# Nanobody mutations against an archaeal DUF192 protein

The nanobody covers a largely hydrophobic surface of an archaeal DUF192 domain-containing protein, where phenylalanine-rich loops lie beside helical residues and exposed strand backbone. All structures and outcomes here are computed predictions, and none comes from a binding experiment.

Target sequence: MIKNKTTNQLITTKVIRAKSFWRQGLGLMFHKRNNLIMHFKQTKTISLHNFFVFYPLEIIILNKYREVIEINPAFKPFTFYTAKNKGSYCIELGTIDATNKVSIGDVLEF

Starting nanobody: QVQLQESGGGLVQAGGSLRLSCAASEHISDDYLLGWFRQAPGKEREFVAAIDLAIRRTYYADSVKGRFTISRDNAKRTQYLQMSSLKPEDTAVYYCAAIKILGGRSAEDLKIYWGQGTQVTVSS

Predicted starting complex, target first:
Amino acid sequence: MIKNKTTNQLITTKVIRAKSFWRQGLGLMFHKRNNLIMHFKQTKTISLHNFFVFYPLEIIILNKYREVIEINPAFKPFTFYTAKNKGSYCIELGTIDATNKVSIGDVLEF
Amino acid sequence: QVQLQESGGGLVQAGGSLRLSCAASEHISDDYLLGWFRQAPGKEREFVAAIDLAIRRTYYADSVKGRFTISRDNAKRTQYLQMSSLKPEDTAVYYCAAIKILGGRSAEDLKIYWGQGTQVTVSS
Repeated sequence: MIKNKTTNQLITTKVIRAKSFWRQGLGLMFHKRNNLIMHFKQTKTISLHNFFVFYPLEIIILNKYREVIEINPAFKPFTFYTAKNKGSYCIELGTIDATNKVSIGDVLEF
Repeated sequence: QVQLQESGGGLVQAGGSLRLSCAASEHISDDYLLGWFRQAPGKEREFVAAIDLAIRRTYYADSVKGRFTISRDNAKRTQYLQMSSLKPEDTAVYYCAAIKILGGRSAEDLKIYWGQGTQVTVSS
């Protein structure tokens, strides 16, 4: 479950919490639409690929306080995305229009 | 090291057809995605078409669906892009690619081998 704590809105009930990087890839690639949370132990520049994911993703980048610092509402298949801001969490959403429930500075619960 | 070489590019009138070929220097295993990308002057390289050999699935950019067809001849280690109903907007350098995923979502988990490119010019 991902909830916008600032607005008290539910974003999604279904999310994959990958414990290993192998489960990160398999959770989205070659599948129907899914949602994934990535956690990076150190704040870093996050770069993603969208290969073998056959639907667009909506991306939320968060700091260590789970505060939204960057949004990409349309991460197309077969492209790359590099966040402009260093982050500690990355949420990859296959759910349509999930990022319209989120603004920069909102705090999320997950 | 895998080397990819494109051929079949050239000048063609709008509405015309071309077939691009991409030969590999050695066998490419079926755990690779084989694809075509293109880059017009002053623009970013964009996806055109791909074939996943392991699951036998093809994927196309919306701008080329119904006009372009990707195919593979494993015996010749060659992939093809059949282009038809060509438009001036299709003018670009076309690159073939062999793409392997190392299991993660990070950009560094993706290994791409690029060809050198072949120019396609579509005149009105």

Numbering runs sequentially along each chain, without an antibody scheme. Initially, the binder's CDR3 makes most of the contacts: R105 and A107 pair backbones with target H49 and S47, while I99, I101 and L110 gather around target F51. Each mutant is built from, and compared with, the best design so far. Mutations always refer to the binder.

## R57→L/S106→T/I112→V

This mutant performs about the same as the start in silico and is not kept. In CDR3, T106 settles against target F40, but the shorter V112 loses target F80. In CDR2, L57 gives up arginine's faint contact with target F54. Gains and losses may cancel.

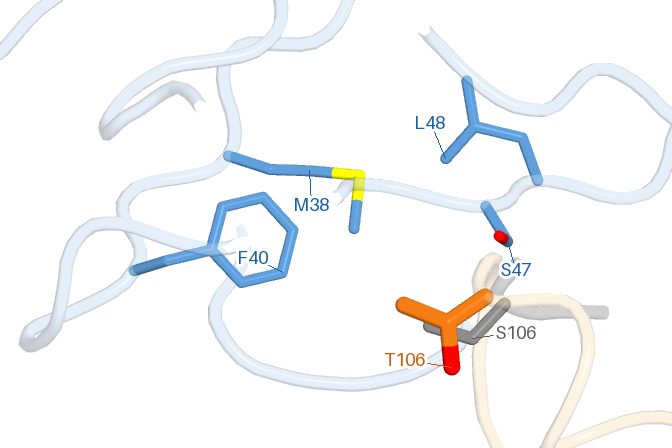
S106→T near target M38, F40, S47 and L48, with the old side chain gray, the new one orange and target residues blue. Dashes in these pictures mark polar contacts in a single prediction; the text follows the consensus of the predictions, so the two can differ.

## Y59→R/L102→Y/S106→N

The computed effect is neutral, so the start stands. In CDR2, R59 retains tyrosine's contacts with target F54 and F78 and adds a hydrogen bond to the F54 backbone. Y102 finds no lasting partner, N106 only grazes the target, and binder I101 loses target M29.

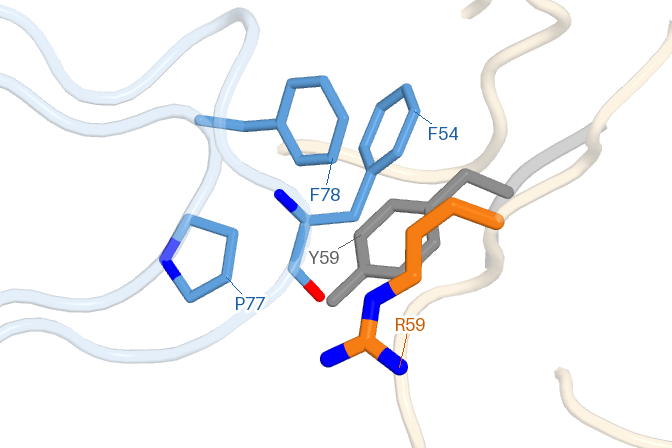
Y59→R with target F54, P77 and F78.

## I55→W/L102→V

In silico, this pair makes no real difference and is set aside. The large W55 ring reaches from CDR2 to target F30, whose backbone gains a hydrogen bond from binder R57. V102 loses leucine's marginal contact with target F21. Added contacts evidently need not improve a prediction.

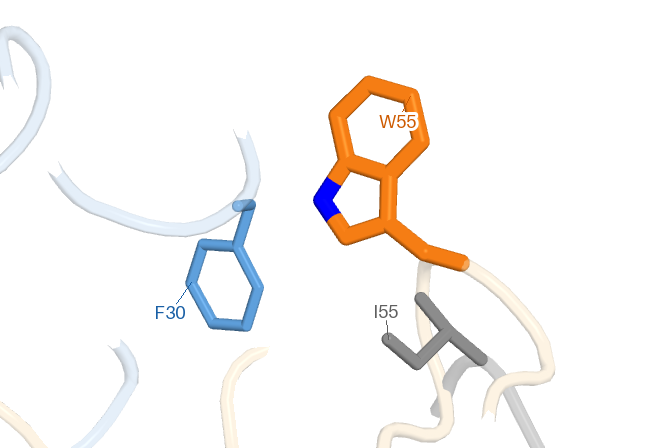
I55→W with target F30.

## L33→Y/I101→L

This mutant outperforms the start by a wide margin in silico and becomes the best design so far. In CDR1, Y33 keeps target F52 and exchanges F78 for F30. In CDR3, L101 keeps target M29 and F52 and exchanges H49 and F51 for F30. Both side chains now span the same two phenylalanines, plausibly burying them better, though neither mutation can be credited alone.

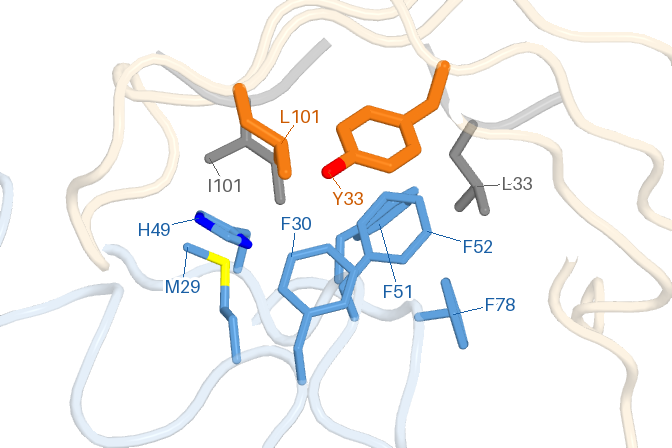
I101→L and L33→Y with target M29, F30, H49, F51, F52 and F78.

## L101→F/R105→P

These mutations are computed to be strongly unfavorable and are discarded. No reliable binding arrangement emerges, so only the old contacts offer clues. Binder R105 forms a salt bridge with target E92 and hydrogen bonds with Q24, H49 and N50. Proline has neither its charge nor a backbone NH, and F101 may also crowd the space leucine fills.

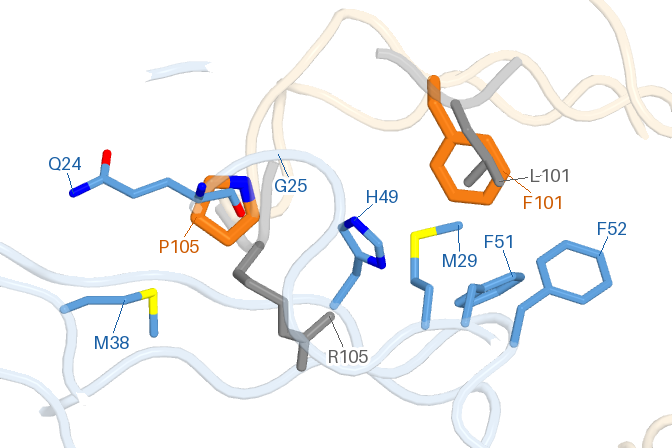
R105→P and L101→F with target Q24, G25, M29, M38, H49, F51 and F52.

## G104→M

The mutant underperforms badly in silico and is dropped. M104 preserves the backbone hydrogen bond to target H49 and adds contact with F21, but neighboring binder R105 loses its bond to target Q24 and its contact with L36. A side chain here probably disturbs a CDR3 conformation that glycine permits.

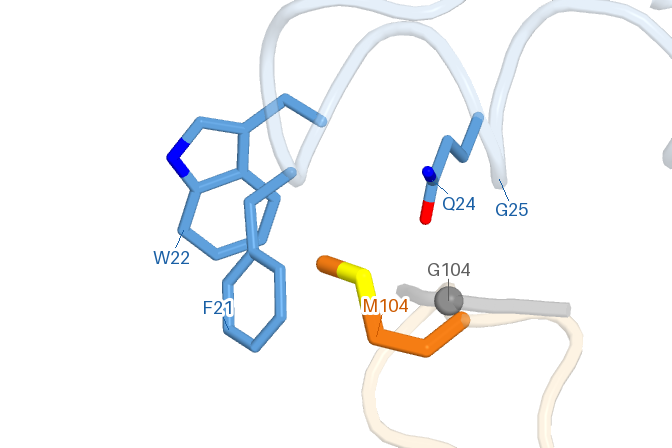
G104→M with target F21, W22, Q24 and G25.

## A50→G/L110→F

Computed to be highly unfavorable, this pair is rejected. The complex cannot be modelled with confidence. Glycine removes the CDR2 methyl group that touches target F52, while phenylalanine may be too bulky for leucine's place among target H49, F51 and F80. Either could be responsible.

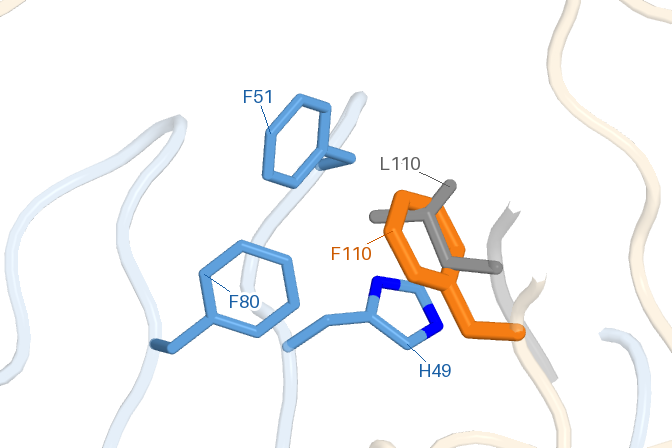
L110→F with target H49, F51 and F80.

## R105→F

This single mutation underperforms sharply in silico, so arginine stays. F105 still pairs backbones with target H49 and lies against L36, M38 and E92, adding F21. However, the E92 salt bridge and the other hydrogen bonds vanish, as does binder G103's backbone bond to target G25. Hydrophobic bulk apparently cannot replace arginine's charged, hydrogen-bonding tip.

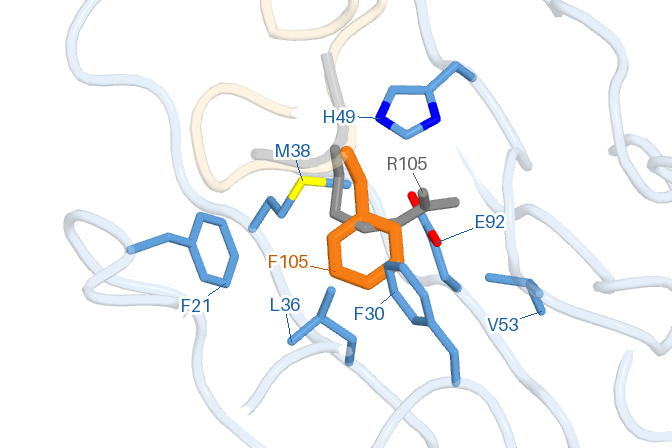
R105→F with target F21, F30, L36, M38, H49, V53 and E92.

## Y33→W/R105→Q/A107→Y

The combination is computed to be very unfavorable and goes no further. With no trustworthy complex, the cause is uncertain. Neutral Q105 cannot form a salt bridge with target E92, W33 enlarges the ring beside target F30 and F52, and Y107 adds bulk where alanine sits close to target S47 and F80.

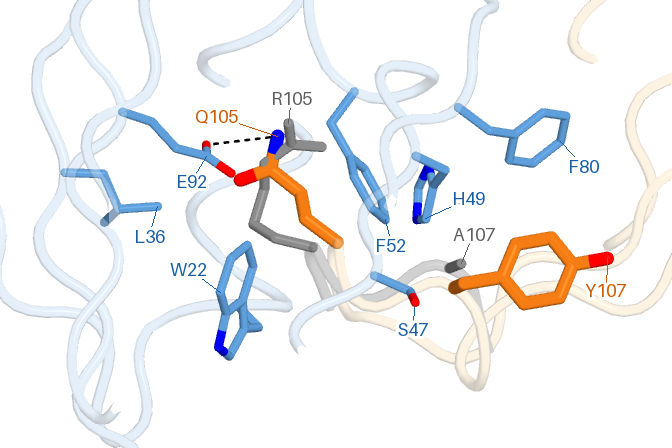
R105→Q and A107→Y with target W22, S47, H49, F52, F80 and E92.

## L110→I

This mutant outperforms the best design so far in silico and takes its place. I110 touches target H49, F51 and F80, just as leucine does, so the contacts do not explain the gain. Isoleucine branches closer to the backbone, which may give a snugger fit at the same volume.

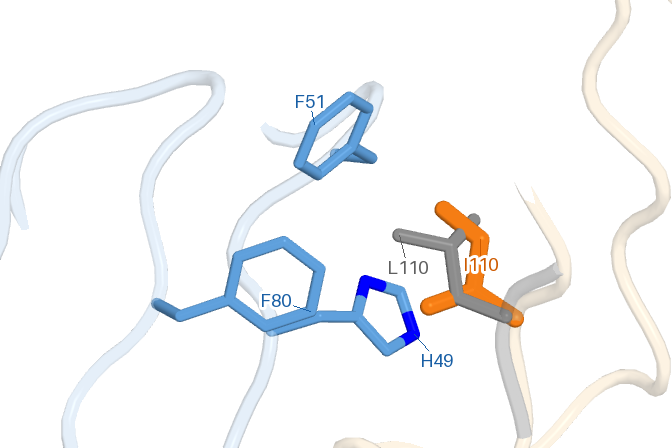
L110→I with target H49, F51 and F80.

## Y59→F/G103→F/G104→N

In silico, the triple mutant underperforms heavily and is not retained. F59 keeps target F30 and F54, and N104 keeps the bond to H49. F103 meets target L26 and F30 but forfeits glycine's backbone bond to G25. Binder L101 loses F30, while R105 trades contact with Q24 and L28 for M29, suggesting that replacing the glycines reseats CDR3.

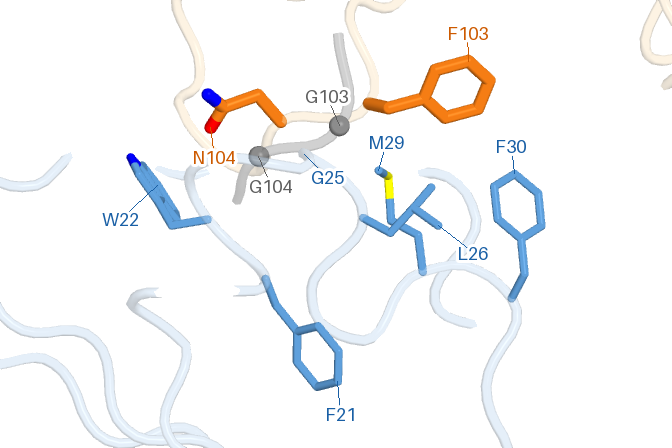
G103→F and G104→N with target F21, W22, G25, L26, M29 and F30.

## Y59→A/G103→S/I110→V

These changes are computed to be markedly unfavorable and are abandoned. A59 loses target F30, and S103 merely brushes W22 and R23 instead of bonding to G25. V110 keeps isoleucine's partners. Elsewhere, binder L101 loses target F30, framework F37 loses F51, and framework E44 loses a salt bridge to K76. The interface seems to loosen broadly, with no single cause isolated.

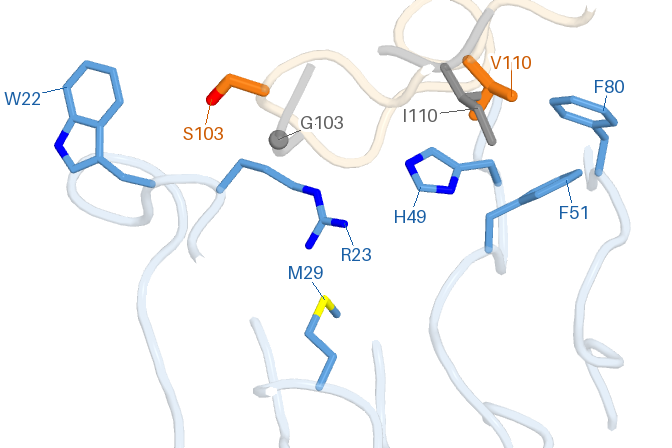
I110→V and G103→S with target W22, R23, M29, H49, F51 and F80.

## Y33→E

The mutant underperforms greatly in silico, and tyrosine remains. E33 touches target F52 but no longer F30, and the salt bridge from binder E44 to target K76 disappears. A carboxylate is costly to strip of water and probably makes a poor substitute for a ring between these phenylalanines.

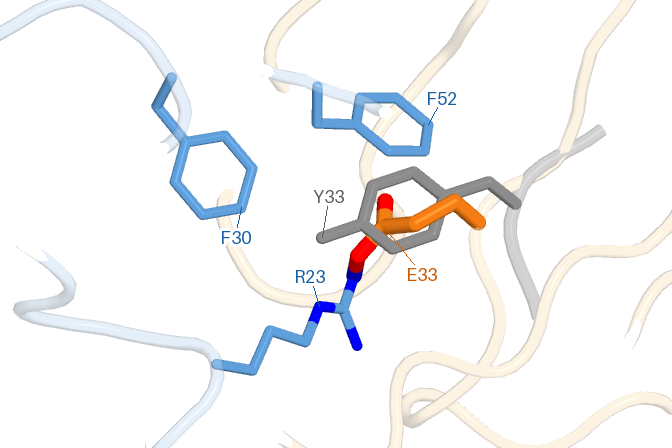
Y33→E with target R23, F30 and F52.

## G103→E/I110→D

This pair is computed to be severely unfavorable and is left behind. Its placement on the target is unresolved. D110 would bring charge against target F51 and F80, and E103 would replace the glycine that bonds to target G25. Both are plausible liabilities.

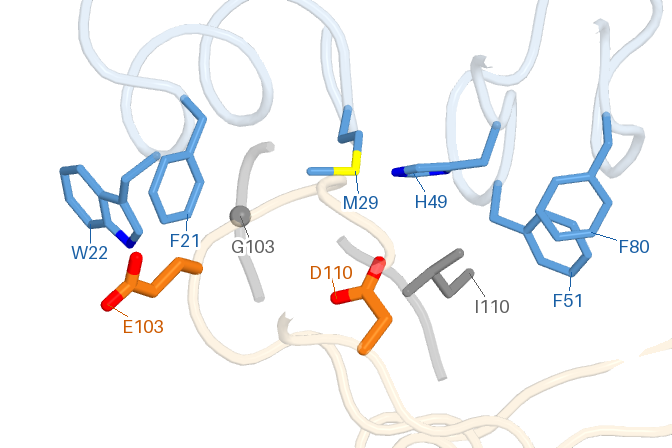
G103→E and I110→D, laid onto the earlier design's pose, with target F21, W22, M29, H49, F51 and F80.

## D52→S/A54→S/S106→T

These mutations are computed to be favorable, giving a new best design so far. T106 rests against target F40, where serine makes only glancing contacts. Binder positions 52 and 54 in CDR2 have no persistent target partner before or after, though removing an acid near a hydrophobic surface might help. The credit cannot be divided, especially as S106→T also appears in an earlier neutral mutant.

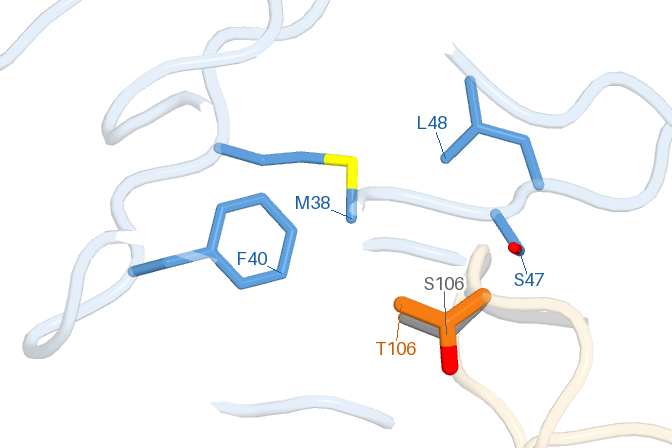
S106→T with target M38, F40, S47 and L48.

## Y33→D/R105→Y

This mutant underperforms by a large margin in silico and is not adopted. D33 keeps target F52 but loses F30. Y105 retains backbone pairing with target H49 and bonds to the G27 and L28 backbones, yet loses the E92 salt bridge and the N50 bond. New CDR2 contacts with target F30 and F78 apparently fail to compensate.

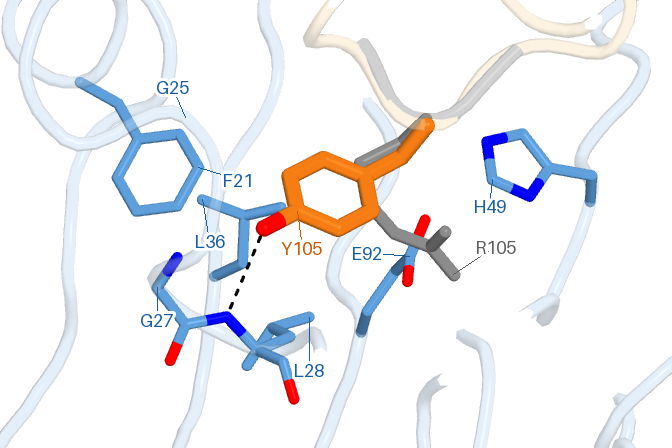
R105→Y with target F21, G25, G27, L28, L36, H49 and E92.

## L101→D

Computed to be strongly unfavorable, this mutation is not carried forward. D101 keeps only target F52, losing M29 and F30, and the binder shifts. Binder Y33 and Y59 also lose F30, while A50 moves from target F52 to F78. A short, charged side chain probably fails to hold this hydrophobic cluster together.

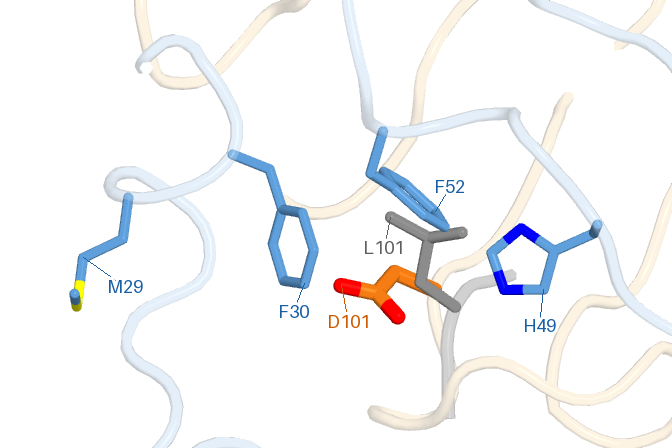
L101→D with target M29, F30, H49 and F52.

## The final design

The best design overall carries L33→Y/D52→S/A54→S/I101→L/S106→T/L110→I. It far outperforms the start in silico, and its interface is predicted with confidence.

Final nanobody: QVQLQESGGGLVQAGGSLRLSCAASEHISDDYYLGWFRQAPGKEREFVAAISLSIRRTYYADSVKGRFTISRDNAKRTQYLQMSSLKPEDTAVYYCAAIKLLGGRTAEDIKIYWGQGTQVTVSS

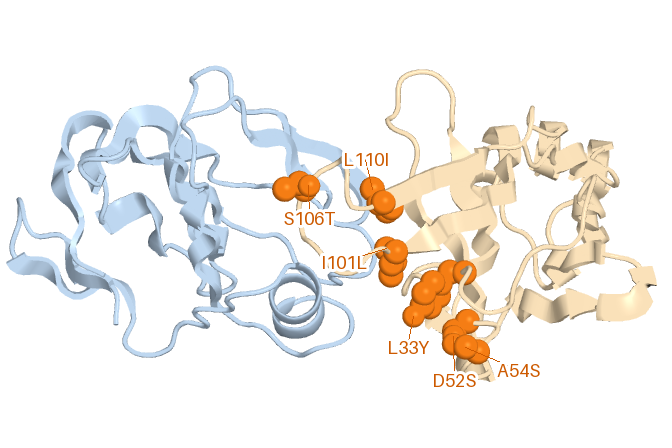
The whole final complex, with the target pale blue, the binder pale orange and side chains that differ from the start as orange spheres.

## What this target wants from a binder

The predictions favor hydrophobic cover over the target's phenylalanines. Binder Y33 and L101, an aromatic and an aliphatic side chain, span target F30 and F52, supported by Y59 at F30 and F54. Around target F51 and F80, isoleucine is preferred to leucine at binder position 110, with I99, I112 and framework F37 nearby.

They also favor a precise polar anchor in CDR3. Arginine at 105 pairs with target E92 and hydrogen-bonds to H49 and N50. Glycines at 103 and 104 bond to target G25 and H49, and the small A107 pairs backbones with S47.

The changes to avoid are replacing R105 or either glycine, and placing acids at 33, 101 or probably 110. Larger rings at 33, 101, 107 and 110 are suspect too, though tested only in combinations. Throughout, the models favor preserving the fit of CDR3 over simply adding contacts.